Changing a nanobody against a carboxypeptidase regulatory-like domain

The target is a carboxypeptidase regulatory-like domain-containing protein from Burkholderiaceae.

Target sequence: MRLKTVRYSTATALVATLVLTVSGHAFAQSPGLPPVETQGDISFVSGGIGHDEAEALRHDESQWPLSMGFFGPTADYLADVHVRIADSKGNEVMHADSRGPYMLVKLPPGSYTVYARYRTDEQHRAVNVAGNGHERVSFRFNVQ

Starting nanobody, numbered sequentially rather than by an antibody scheme: EVQLVESGGGLVQAGGSLRLSCVASGITLKNNFLAWYRQPPGNERDWVATILDDKTDYADSVKGRFTVSRDNAKNTLYLQMNSLEPEDTATYYCWDATYFIWGQGTLVTVSS

Computed backbone of the complex, before any changes:
Amino acid sequence: MRLKTVRYSTATALVATLVLTVSGHAFAQSPGLPPVETQGDISFVSGGIGHDEAEALRHDESQWPLSMGFFGPTADYLADVHVRIADSKGNEVMHADSRGPYMLVKLPPGSYTVYARYRTDEQHRAVNVAGNGHERVSFRFNVQ
Amino acid sequence: EVQLVESGGGLVQAGGSLRLSCVASGITLKNNFLAWYRQPPGNERDWVATILDDKTDYADSVKGRFTVSRDNAKNTLYLQMNSLEPEDTATYYCWDATYFIWGQGTLVTVSS
């Protein structure tokens, strides 16, 4: 059975308007940002295929504690990077495949290890997420 | 406002040297994947060099003649170009792949 209904009631429009008014002051997002995904308490977004999506990610970067870039040897763009993040105790807090050269991650302050694999090339980086700062990390992969 | 601004281009005789600078404002270049590209007249943009942390890579056509470096205290990327040839004539662009931003370019003309 399909629940697809394209009708919008006047009450639905009023609720949407009220939600936008109340919540819009704290969390502005650029138009064209890829969908934000969640795993437990971790939010992330990945993309940057195409100019508008890359601009949106660049514009929003400073609002995210961790931003990552995935590149080949000429600073060319890669996708399908397998990312895993572990906390200071070694517990995995997130894993996802990148959907383009960029991934932005919202995670609590602390020390983490990021593992990133492109094909057979696996690397890791220690990152330290400060309370109100942001960290940028770039990965260069061999693309053989 | 985030900007990359190249400078140091100009006219130079073959065999000469030139140092290009790319000054960043509004972002920090540390930990970013940075590159120099160039566009010869009437041609597409070609890769010249990359730098990430201490690792550098060069196009075969410039190896041994060009050196890319970064000064984090000055937030500046450099390209030292030695033994210049007429084929090095191009507009040179600074590229920050991590932040997804190009500079406006600086023209280098190498005369014979």
């Amino acid at each position: 059975m399909r629940l697809k209904t394209v009708r919008y009631s006047t009450a639905t429009a009023l609720v949407a308007t009220l939600v936008l008014t109340v919540s819009g002051h704290a969390f502005a997002q650029s138009p064209g940002l890829p969908p934000v995904e969640t795993q437990g308490d971790i939010s992330f977004v990945s993309g940057g295929i195409g100019h508008d999506e890359a601009e949106a990610l660049r514009h929003d970067e400073s609002q995210w504690p961790l931003s990552m870039g995935f590149f080949g040897p000429t600073a060319d763009y890669l996708a399908d990077v397998h990312v895993r993040i572990a906390d200071s105790k070694g517990n995995e807090v997130m894993h996802a495949d990148s959907r383009g050269p960029y991934m932005l991650v919202k995670l609590p302050p602390g020390s983490y290890t990021v593992y990133a694999r492109y094909r057979t090339d696996e690397q890791h980086r220690a990152v330290n997420v400060a309370g109100n700062g942001h960290e940028r990390v770039s990965f260069r992969f061999n693309v053989q | 406002e985030v900007q990359l601004v190249e400078s140091g281009g100009g006219l130079v005789q073959a065999g000469g040297s030139l140092r290009l600078s790319c000054v960043a404002s509004g972002i920090t270049l540390k930990n970013n994947f940075l590159a120099w590209y160039r566009q010869p007249p009437g041609n597409e943009r070609d890769w010249v060099a990359t730098i990430l942390d201490d690792k550098t890579d060069y196009a075969d056509s410039v190896k041994g003649r060009f050196t890319v470096s970064r000064d984090n205290a000055k937030n500046t990327l450099y390209l030292q170009m030695n033994s210049l040839e007429p084929e090095d004539t191009a507009t040179y662009y600074c590229w920050d792949a991590t932040y997804f931003i190009w500079g406006q370019g600086t023209l280098v003309t190498v005369s014979s």

All structures and outcomes here are computed, with each change judged from a modelled interface rather than measured.

The first round is N32S+D57N. In the starting binder, N32 in CDR1 hydrogen-bonds to the target's R136, and D57 in CDR2 forms a salt bridge with the target's R140. Predicted binding goes down, and the model cannot place the variant reliably. Shortening one side chain and neutralizing the other may loosen both arginine contacts, but we cannot divide the blame. Both swaps are dropped.

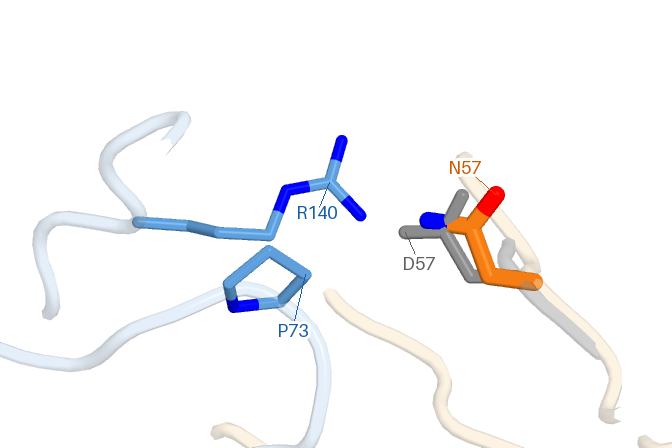
D57N near target P73 and R140, with the old side chain in gray, the new one in orange and target residues in blue. Throughout, dashed lines are the polar contacts of just the one model drawn; the text follows the consensus of the predictions, so the two can differ.

Next is F33Y, in CDR1, where the phenylalanine rests against the target's F71, A75 and R140. The swap sharply reduces predicted affinity, leaving no trustworthy bound structure. Tyrosine adds only a hydroxyl, so the site may lack room for it or a partner to satisfy it. F33 stays.

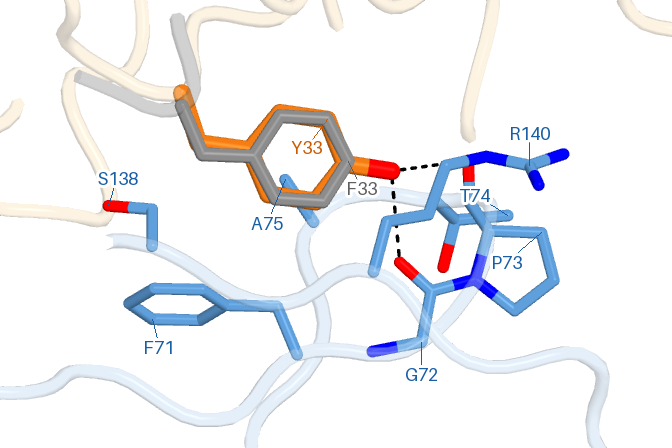
F33Y with target F71 through A75, S138 and R140.

L52H changes a CDR2 leucine that lies against the target's S138 and R140. This is likely a much poorer binder than the best design so far, and its position on the target is uncertain. A polar, flat histidine probably cannot reproduce leucine's nonpolar fit along this strand. L52 is retained.

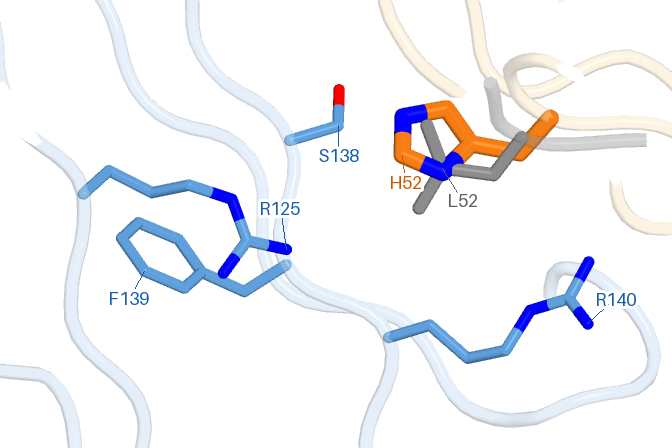
L52H with target R125, S138, F139 and R140.

N32D alters the asparagine that hydrogen-bonds to the target's R136. The affinity prediction moves up. The contact becomes a salt bridge: aspartate has nearly the same shape as asparagine, so it plausibly adds attraction to the positive arginine without needing more room. N32D is carried forward.

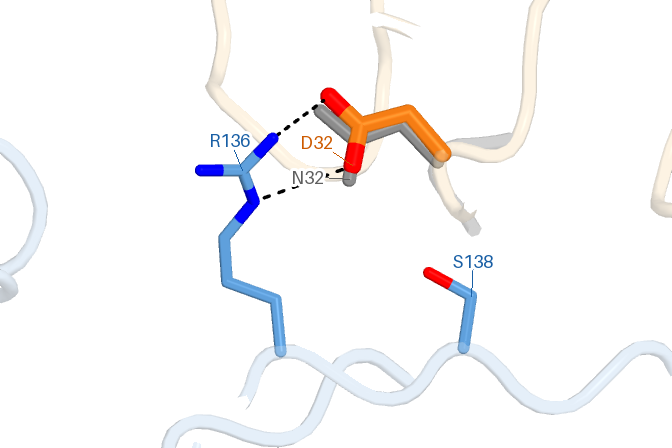
N32D with target R136 and S138.

F100N replaces a CDR3 ring that touches the target's H51, A54, E55 and Y77. Modelled binding falls steeply. The asparagine touches and hydrogen-bonds to Y77 but loses the other three partners, while the binder's Y99 picks up contacts with target R136. The new hydrogen bonds apparently cannot repay the loss of a broad aromatic surface, and F100 stays.

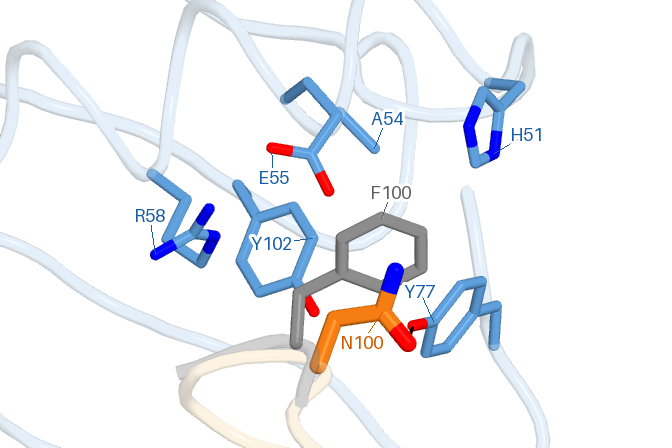
F100N with target H51, A54, E55, R58, Y77 and Y102.

F33W+Y99N changes two aromatic residues. The binder's F33 sits on target F71, A75 and R140, and its Y99, in CDR3, lies against the helical target residues R58 and E61. The pair greatly reduces expected affinity and yields no dependable placement. Tryptophan may crowd its site, and asparagine may give up the helix contacts; either could be responsible. Neither is kept.

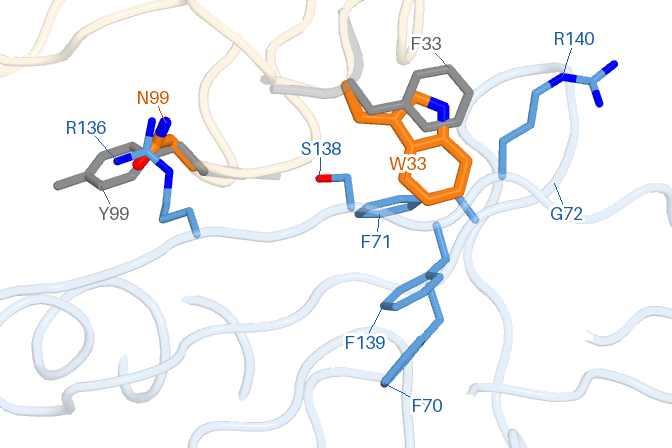
F33W+Y99N laid onto the earlier design's pose, with target F70, F71, G72, R136, S138, F139 and R140.

F33V puts a small, branched side chain in place of the ring on target F71, A75 and R140. This is likely a better binder than the best design so far. Valine keeps F71 and A75 and lets go of R140. Nearby, the binder's A97 trades its backbone hydrogen bond from target Y102 to Y77 and gains contact with A75, and its W47 meets target P73. The binder's T28 loses a backbone bond to target R136, and its T50 stops resting on target T74. A smaller nonpolar residue seems to let the interface settle differently, consistent with crowding by the larger rings. F33V is carried forward.

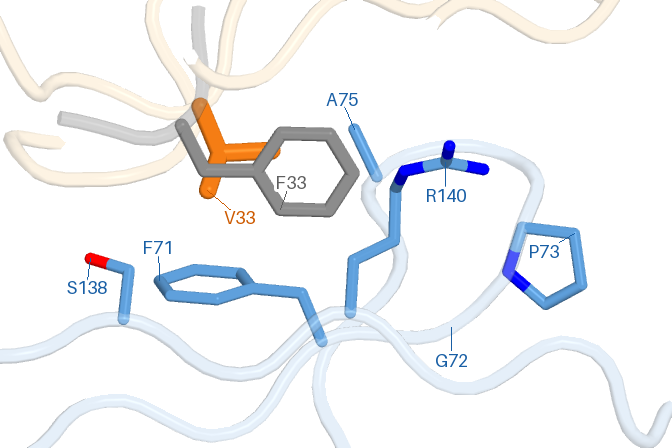
F33V with target F71, G72, P73, A75, S138 and R140.

D32S replaces the aspartate paired with the target's R136. The affinity prediction points down. Serine makes no lasting target contact, and the binder's Y99 loses a hydrogen bond to target E61, although its W95 gains one to the backbone of target A75. Aspartate now outranks both asparagine and serine, which suggests that the negative charge matters. D32 stays.

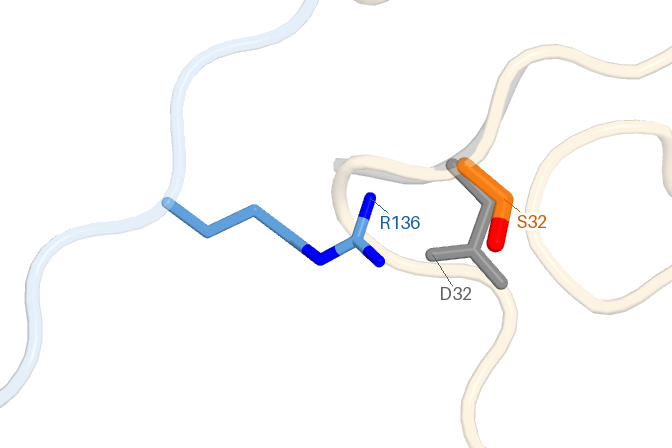
D32S with target R136.

V33S swaps out the valine nestled against the target's F71 and A75. Predicted binding drops a long way, and the model settles on no convincing complex. Small size alone is evidently insufficient: this spot seems to need a nonpolar side chain, and serine, like tyrosine, brings a hydroxyl. V33 is retained.

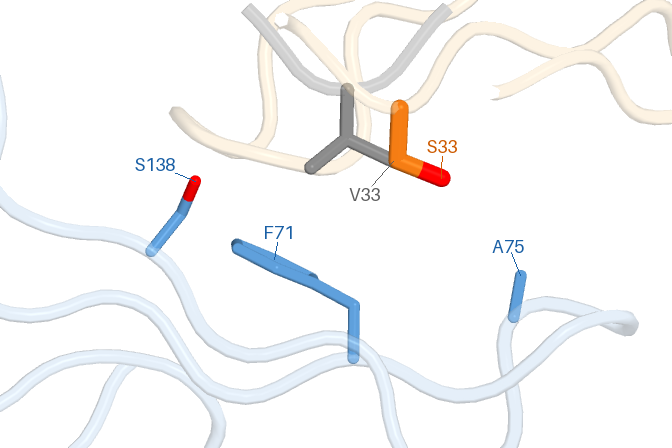
V33S with target F71, A75 and S138.

K55D reverses the charge of a CDR2 lysine that only grazes the target's R140. The swap enhances predicted affinity. The aspartate forms a salt bridge with R140, so the gain probably comes from replacing two neighboring positive charges with an attracting pair. K55D is carried forward.

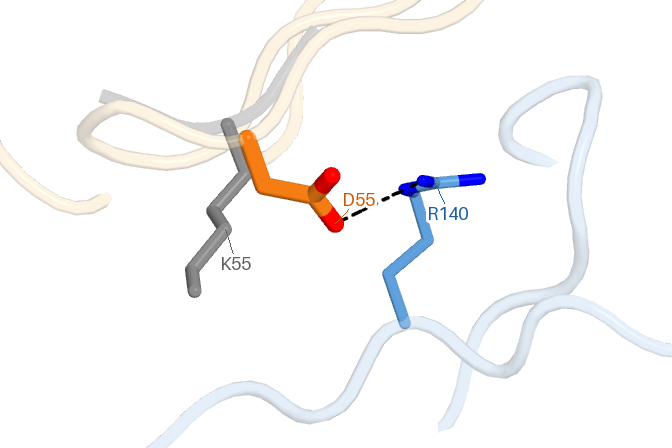
K55D with target R140.

In D57H+T98F, the binder's D57 starts out salt-bridged to target R140, while its T98, in CDR3, touches target R136 and makes a backbone hydrogen bond to target Y102. The pair likely gives a better binder than the best design so far. H57 gives up the salt bridge and leans on target P73. F98 keeps the backbone bond and spreads across target E61, G69, F71, Y102 and R136. The binder's T28 regains its backbone bond to R136 as its N31 loses one, and its A97 leaves target A75. The ring's broad contact is an appealing explanation, and the binder's D55 may make a second acid at R140 dispensable, but neither swap is tested alone. Both are carried forward.

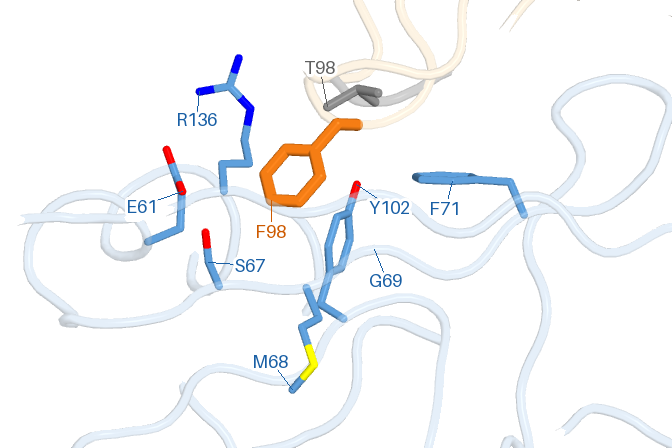
T98F with target E61, S67, M68, G69, F71, Y102 and R136.

I27L changes a CDR1 isoleucine that has no consistent contact with the target. The affinity prediction is essentially flat. Leucine makes no consistent contact either, as one might expect from exchanging similar side chains outside the contact surface. The design keeps I27.

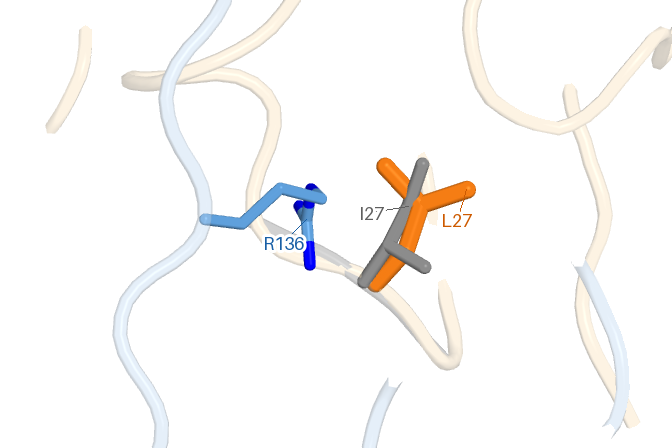
I27L with target R136.

A97D replaces a CDR3 alanine that touches the target's F71 and hydrogen-bonds through its backbone to the target's Y77. Modelled binding goes far down. Aspartate keeps both interactions, adds contact with target A75 and Y77, and makes another hydrogen bond to Y77, so the contacts alone do not explain the result. One possibility is the cost of stripping water from a charge in a largely nonpolar site. A97 stays.

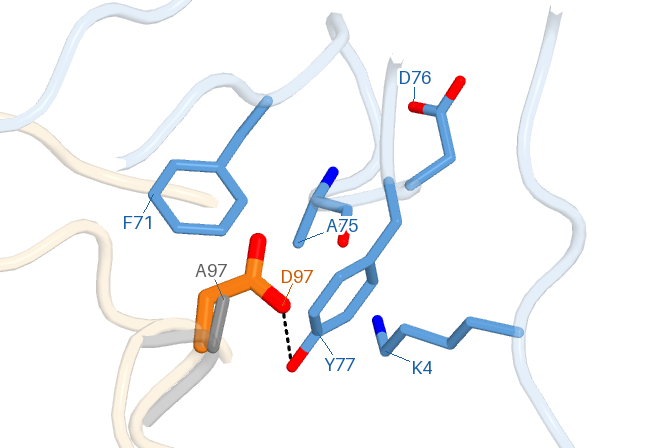
A97D with target K4, F71, A75, D76 and Y77.

A35N+F98P changes the binder's A35, which just brushes target A75, and its F98, which covers target E61, G69, F71, Y102 and R136 and makes a backbone bond to Y102. The pair severely reduces predicted affinity, with no reliable bound arrangement. Proline removes the aromatic ring and the backbone NH, and constrains the loop, while asparagine adds polar bulk near A75. Their effects cannot be separated, and both are dropped.

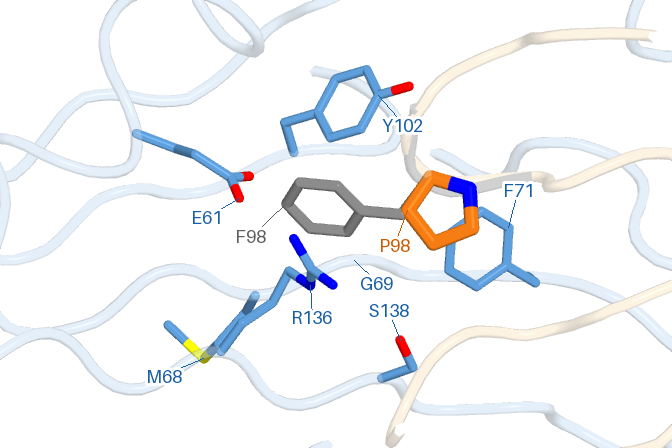
F98P with target E61, M68, G69, F71, Y102, R136 and S138.

F98L puts leucine in place of that same ring spanning target E61, G69, F71, Y102 and R136. This is likely a far poorer binder than the best design so far. Leucine keeps F71, Y102, R136 and the backbone bond but no longer reaches E61 or G69. The binder's Y99 also stops lying against target E61, and its F100 leaves target R58. Being nonpolar seems insufficient here: the ring's reach and flat shape may help seat CDR3 against the helix. F98 stays.

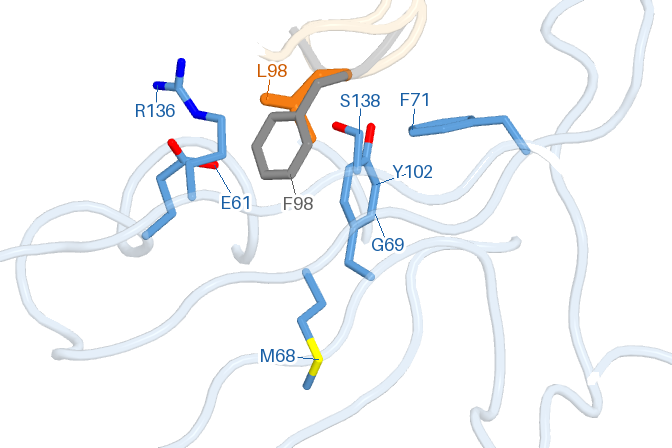
F98L with target E61, M68, G69, F71, Y102, R136 and S138.

The best design overall carries N32D+F33V+K55D+D57H+T98F. It is predicted to bind far better than the start, with a confidently modelled interface.

Final sequence: EVQLVESGGGLVQAGGSLRLSCVASGITLKNDVLAWYRQPPGNERDWVATILDDDTHYADSVKGRFTVSRDNAKNTLYLQMNSLEPEDTATYYCWDAFYFIWGQGTLVTVSS

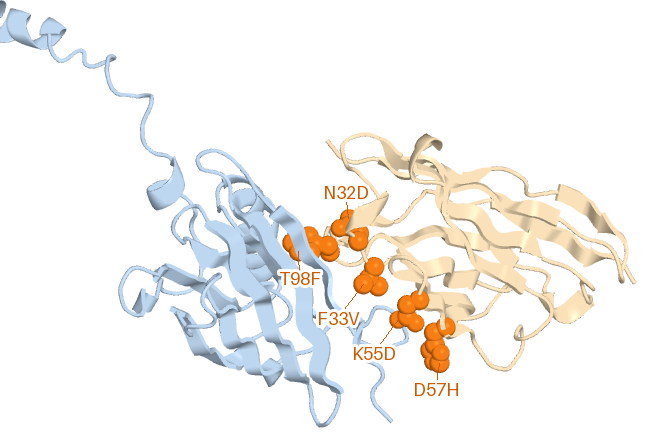
The whole final complex, with the target in pale blue, the binder in pale orange and side chains that differ from the start as orange spheres.

The predictions favor a binder that meets the target's two arginines with acids, D32 for R136 and D55 for R140, and covers the surface around target F71 with well-fitted nonpolar side chains. That means a compact valine at binder position 33, alanine at 97, and an aromatic ring at 98 reaching from target E61 to Y102. They also favor keeping the binder's L52 along target S138 to R140 and its F100 against target R58 and Y77. The binder's Y99 hydrogen-bonds to target E61 and R136, and its Y37, W47, T50 and H57 line target P73 and T74, though none of these is tested alone.

The predictions disfavor a positive charge at binder position 55, serine at 32, large rings or serine at 33, histidine at 52, aspartate at 97, and leucine at 98 or asparagine at 100 in place of the rings. On this target, an extra hydrogen bond does not appear to make up for a poor fit in the nonpolar core.